Biochemist: Which surface does the binder cover? The target is a DUF4168 domain-containing protein from Fragilariophycidae, and the binder is a 67-residue minibinder.

Target: MEQAYLYRMASTLDMDRIPLVEDPASEKMLKATRGERMKMFCQSMKEIQQLQADHMKKLQRSLHVRRLPDGVNLSDPNVMPFLSPKVRAVVEAFPLQAEEIIKKHGLDSDEFQQMLDRAKGNMVFRHRVDKYMKEV

Starting binder: SEARRVLKEARETAKKTGSESLENIANVLELLIDEYEEDGGEDDEVRELLSRFLAFVKSSIEKAEKQ

Predicted structure:
Amino acid sequence: MEQAYLYRMASTLDMDRIPLVEDPASEKMLKATRGERMKMFCQSMKEIQQLQADHMKKLQRSLHVRRLPDGVNLSDPNVMPFLSPKVRAVVEAFPLQAEEIIKKHGLDSDEFQQMLDRAKGNMVFRHRVDKYMKEV
Amino acid sequence: SEARRVLKEARETAKKTGSESLENIANVLELLIDEYEEDGGEDDEVRELLSRFLAFVKSSIEKAEKQ
Repeated sequence: MEQAYLYRMASTLDMDRIPLVEDPASEKMLKATRGERMKMFCQSMKEIQQLQADHMKKLQRSLHVRRLPDGVNLSDPNVMPFLSPKVRAVVEAFPLQAEEIIKKHGLDSDEFQQMLDRAKGNMVFRHRVDKYMKEV
Repeated sequence: SEARRVLKEARETAKKTGSESLENIANVLELLIDEYEEDGGEDDEVRELLSRFLAFVKSSIEKAEKQ
């Protein structure tokens, strides 16, 4: 049950939409063991999931709705002009704040995305991620 | 209501044409309709936003159908 929530996200605040920022990989990441990178990934994931929940709540309040439909993408250029300034600010802030969380824990966005993609496509890796997520 | 009829048409057209853009536009339209109905139609800003977006959705349906 909780595994589904870790990898299920509304496309509006989807981690796949975090912009790639061209920052050099930190020395900490380059020297990190596999286990240390897993810890960095899981710490980032946990905070980003909280960020997503917080931003989703702001969106629901600003739009006066109880939930957003699955798959809605408020970042679509065809939609963005029709959003209120408050809603637009939330949509635009999420990927930047998620990037800051990833960097805070020592990963760059590229490594984070690679590990996220691996977790989506590899059940063994996903089980390890899920185990670590419970520890952090 | 007219908005929900347009929503149904937008979704049918998006599925028929395979337009991901129109599918997303329909999802946003549903949000705005839900917001309007929850508000009971009393917020002028919500009504204006829905009206403007509804016109955009109708135009998007026509574009998708002309392919």

Structural biologist: It covers a mostly looped stretch of the target, from about S62 to S84, with L63 and F82 in helices. Binder helix 2 lies along the target's V65, P69, V72 and V79 and hydrogen bonds to N73, D76 and N78, while helix 3 gathers around F82. Every structure and outcome here comes from computational prediction, with no laboratory measurement behind it.

Biochemist: The first step changes the binder's E to R at position 35 and L to N at position 49. What happens?

Structural biologist: Predicted affinity is lower. In helix 2, E35 only grazes the target's S62, L63 and H64, while L49 in helix 3 rests against F82. The variant cannot be placed reliably, so the charge reversal and the loss of a greasy side chain both remain suspects.

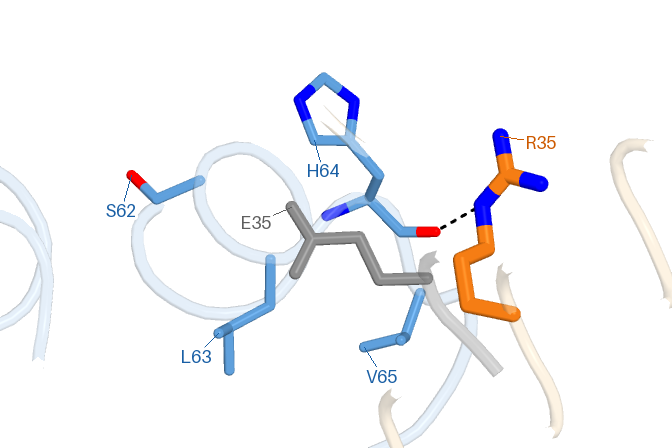
E to R at position 35 near target S62, L63, H64 and V65, with the old side chain gray, the new one orange and target residues blue. These views use one predicted model apiece and draw its polar contacts as dashes; only those that persist from model to model count as bonds in the text.

Biochemist: What about L to V at position 31 with E to W at position 35?

Structural biologist: This also lowers predicted affinity. The binder's L31 reaches the target's V65 and P69. Valine may be too short for that, and tryptophan may crowd the neighbouring loop, but there is no dependable model to check.

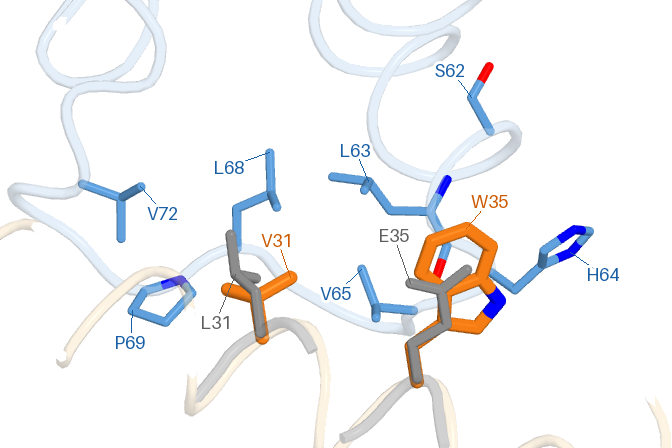
L to V at position 31 and E to W at position 35, near target H64, V65 and P69.

Biochemist: And V to F at position 28, again with L to V at position 31?

Structural biologist: Predicted affinity falls, so the starting binder remains the working design. Its V28 sits against the target's V79, where a ring might not fit. The binding arrangement becomes uncertain, and shortening L31 could equally be responsible.

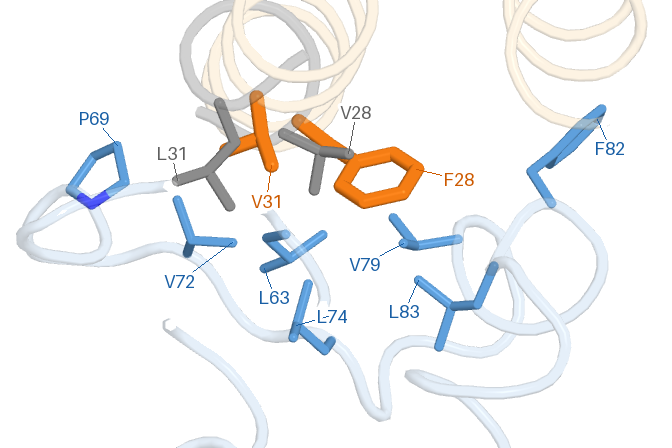
V to F at position 28 and L to V at position 31, near target P69, V72 and V79.

Biochemist: How about L to H at position 49 and F to L at position 56?

Structural biologist: Predicted affinity is much higher, and this becomes the working design. Where L49 touches the target's F82, H49 lies against L83 and hydrogen bonds to the backbone of S84. Histidine offers both a flat face and polar nitrogens, which may suit this spot. L56 keeps the F82 contact, giving up the one F56 makes with N78. Elsewhere, the binder's N27 gains a backbone hydrogen bond to target G71, and its E35 meets V65. Neither substitution can take sole credit.

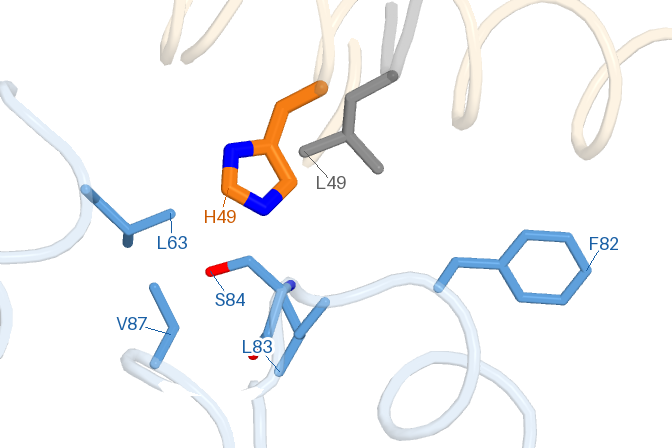
L to H at position 49, near target F82, L83 and S84.

Biochemist: Next comes E to Q at position 35 with R to D at position 52.

Structural biologist: Predicted affinity drops sharply. In the working design, E35 forms a salt bridge with the target's R66 and bonds to its backbone, while R52 in helix 3 leans on F82 and bonds to that backbone. Glutamine cannot form the salt bridge, and short, charged aspartate is a poor cover for an aromatic ring. Both explanations are inferences, as no credible complex emerges.

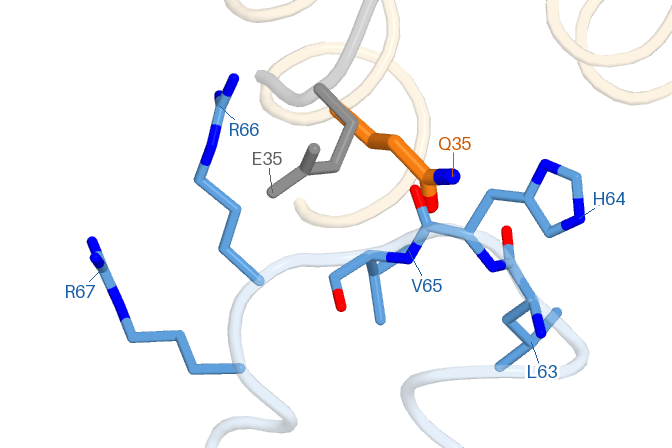
E to Q at position 35, overlaid on the earlier design's pose, near target H64, V65 and R66.

Biochemist: What follows from N to V at position 27 and F to V at position 53?

Structural biologist: Lower predicted affinity, and the binder shifts. V27 in helix 2 touches the target's P69 and V72 but cannot make asparagine's hydrogen bond to G71. F53 in helix 3 spans target V79, F82 and L83, whereas V53 reaches only F82. New contacts appear, including binder I25 with V79, but binder V28 loses V79 and L31 loses P69. The rearrangement apparently does not repay the losses.

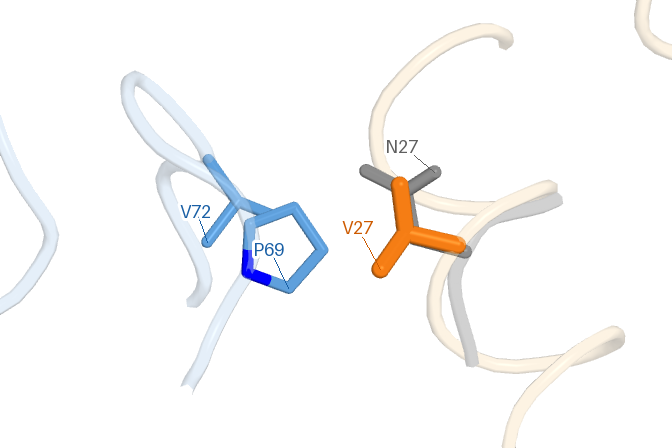
N to V at position 27, with the old binder overlaid on the new pose, near target P69 and V72.

Biochemist: Suppose we take S to G at position 21 and L to P at position 56.

Structural biologist: Predicted affinity is far lower. S21 in helix 2 hydrogen bonds to the target's N78, while G21 merely brushes D76 and N78. P56 still touches F82, but proline probably strains helix 3. Despite some new packing along helix 2, the binder's N24 loses target N73, and its E45 loses a hydrogen bond to S84.

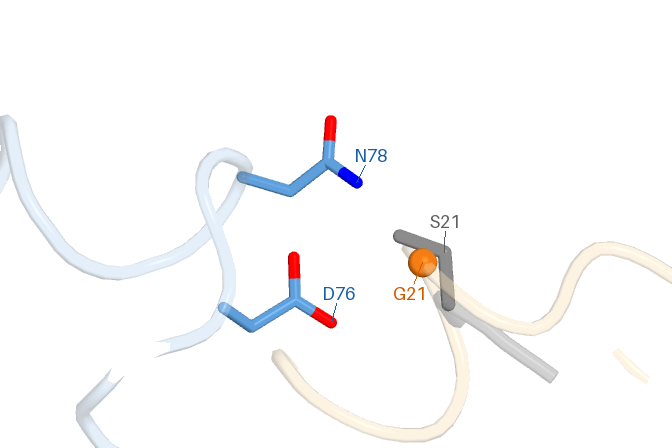
S to G at position 21, near target D76 and N78.

Biochemist: And E to K at position 45 with L to I at position 56?

Structural biologist: There is a large fall in predicted affinity, with no trustworthy placement. E45 in helix 3 lies against the target's H64 and bonds to S84, an arrangement lysine may disrupt. Isoleucine branches closer to the backbone than leucine and may meet F82 less comfortably.

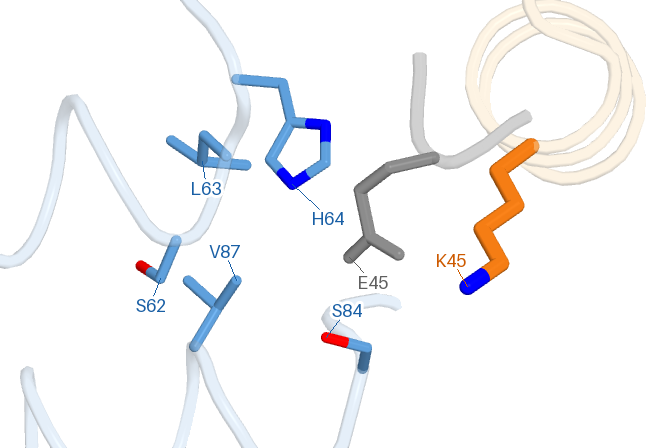
E to K at position 45, overlaid on the earlier design's pose, near target H64 and S84.

Biochemist: What does R to E at position 52 do alongside F to M at position 53?

Structural biologist: The pair is predicted to bind much more weakly. Glutamate cannot donate arginine's hydrogen bond to the target's F82 backbone, and flexible methionine may cover V79, F82 and L83 less well than a ring. The modelled complex is too uncertain to tell which matters.

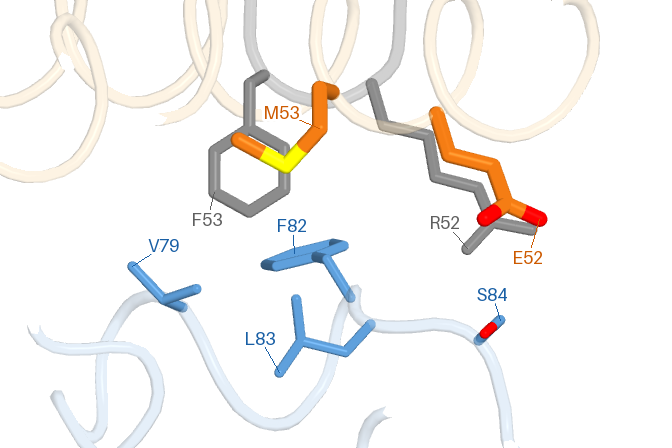
R to E at position 52 and F to M at position 53, near target V79, F82 and L83.

Biochemist: Now D to E at position 43 and H to F at position 49?

Structural biologist: Predicted affinity is much lower. D43, in the binder loop before helix 3, hydrogen bonds to the target's H64, and a longer acid could misplace that bond. F49 keeps a ring but lacks the nitrogens to bond with target S84. These remain possibilities, since the variant finds no convincing fit.

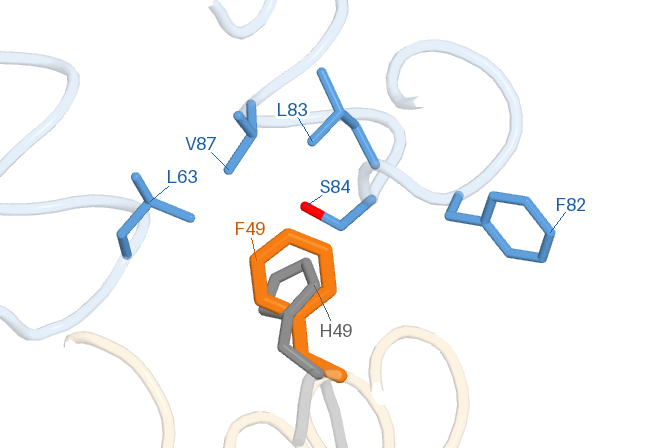
H to F at position 49, near target L63, L83 and S84.

Biochemist: How do S to K at position 21 and F to R at position 53 fare?

Structural biologist: Predicted affinity falls steeply, and the docking is unreliable. Lysine replaces the small partner of the target's N78, while arginine brings a charge to the hydrophobic patch of V79, F82 and L83. Burying that charge would probably be costly.

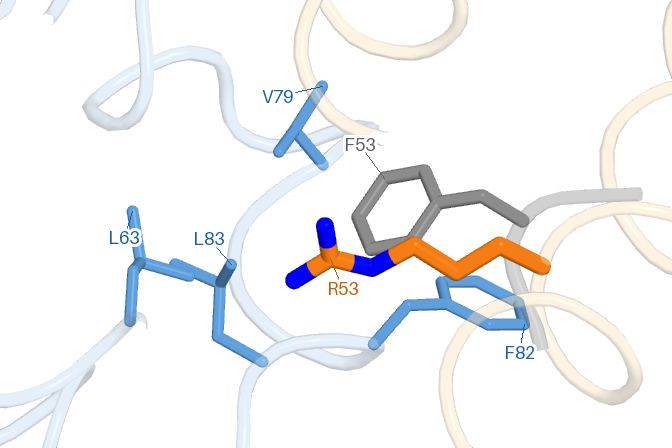
F to R at position 53, overlaid on the earlier design's pose, near target V79, F82 and L83.

Biochemist: What if we combine L to E at position 31 and E to L at position 35?

Structural biologist: Again, predicted affinity is far lower. The swap would put an acid by the target's nonpolar V65 and P69 and remove the one pairing with R66. No firm model results, but it suggests that the location of each chemistry matters, since composition is unchanged.

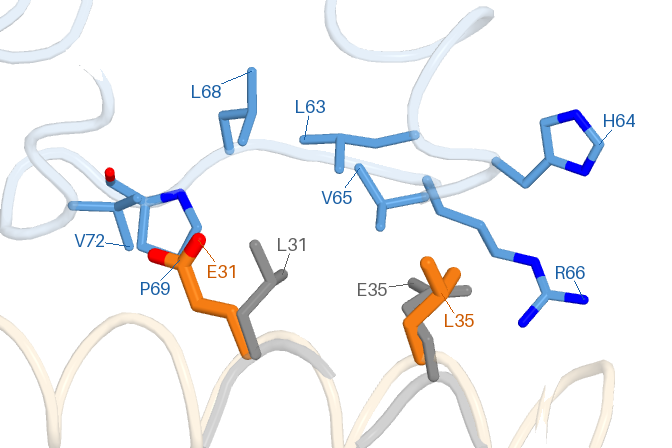
L to E at position 31 and E to L at position 35, overlaid on the earlier design's pose, near target V65, R66 and P69.

Biochemist: And L to G at position 31 with L to E at position 56?

Structural biologist: Predicted affinity plunges, leaving the binder's position unresolved. Glycine removes the side chain covering the target's V65 and P69 and may loosen helix 2, while glutamate would bring a charge to F82.

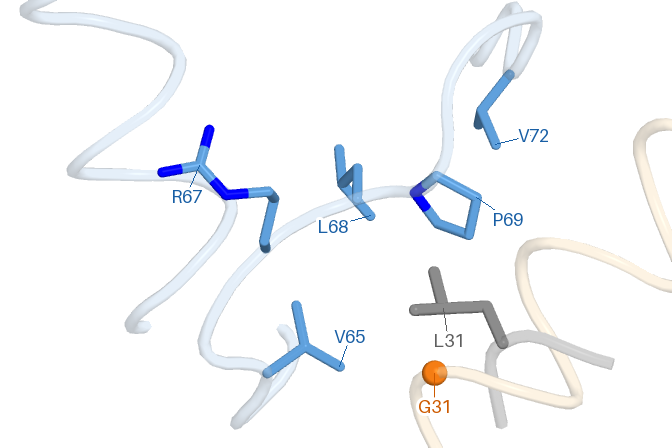
L to G at position 31, near target V65, L68 and P69.

Biochemist: What comes of T to G at position 17 and R to I at position 52?

Structural biologist: Predicted affinity is higher, and both enter the working design. I52 stays against the target's F82 without arginine's backbone hydrogen bond, so that bond appears dispensable. A nonpolar side chain may suit the ring better, which would also fit the results with acids here. Position 17, in helix 1, has no lasting target contact before or after, though it could contribute indirectly.

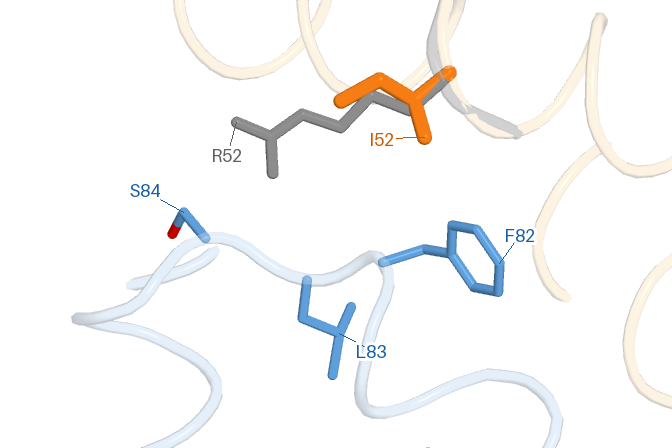
R to I at position 52, near target F82, L83 and S84.

Biochemist: Then V to K at position 46 with L to I at position 56?

Structural biologist: A large loss of predicted affinity follows, without a reliable complex. V46 in helix 3 nestles against the target's H64, where lysine may be too long. I56, in place of the leucine beside F82, has now appeared in two weakened predictions, but never alone.

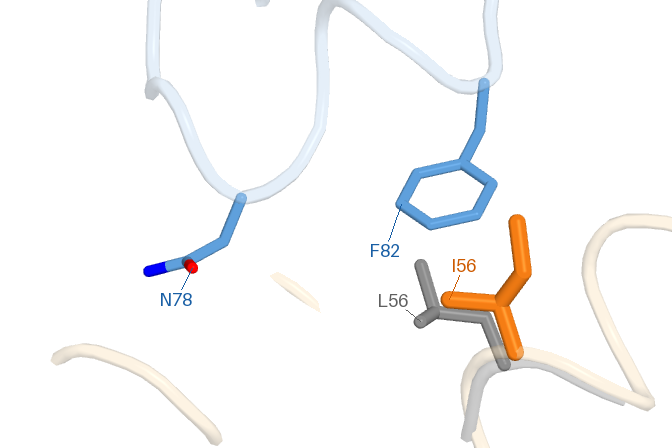
L to I at position 56, overlaid on the earlier design's pose, near target N78 and F82.

Biochemist: What about Y to S at position 36 and D to S at position 39?

Structural biologist: Predicted affinity rises, and both are kept. Neither of these helix 2 positions touches the target consistently, before or after, so the contacts do not explain the gain.

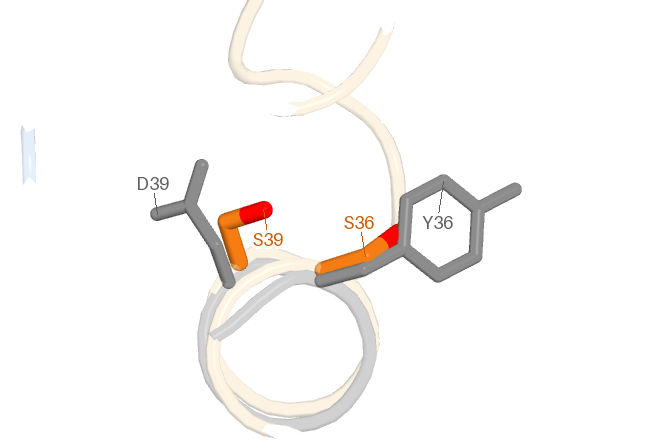
Y to S at position 36 and D to S at position 39, with no target residue close enough to draw.

Biochemist: Which design comes out best overall?

Structural biologist: That one, carrying G17, S36, S39, H49, I52 and L56. Its predicted affinity is much higher than the starting binder's, and its interface is modelled with confidence.

Final binder: SEARRVLKEARETAKKGGSESLENIANVLELLIDESEESGGEDDEVREHLSIFLALVKSSIEKAEKQ

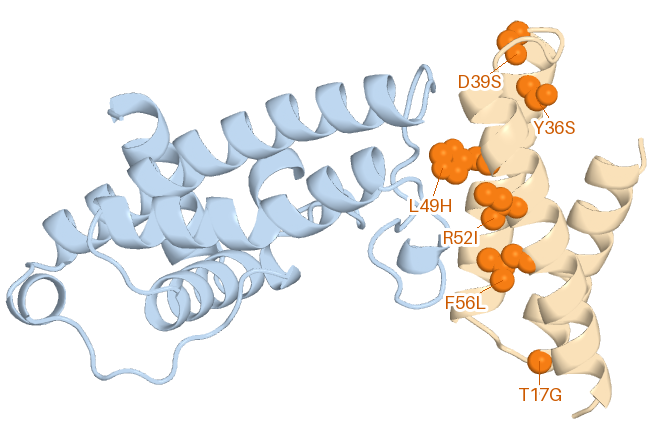
The final complex, with the target pale blue, the binder pale orange and side chains that differ from the start as orange spheres.

Biochemist: So what does this target want from a binder?

Structural biologist: The predictions favor hydrophobic cover bordered by well-placed polar groups. Binder I52, F53 and L56 surround the target's F82, with the large ring at position 53 also reaching V79 and L83. Binder V28 meets V79, and L31 covers V65 and P69. Histidine at position 49 combines packing, now against target L63, with a bond to the S84 backbone.

Around these, the binder's small polar S21 and its asparagines N24 and N27 bond to the target's N78, D76, N73 and G71. Acidic binder residues E35 and E38 pair with target R66, while D43, E45 and compact V46 flank H64.

The predictions disfavor charges at binder positions 31, 53 and 56, acids at 52, smaller side chains at 31 and 53, proline or isoleucine at 56, lysine at 21, 45 or 46, and losing the acid at 35. Every step pairs two substitutions, so each individual preference remains an inference.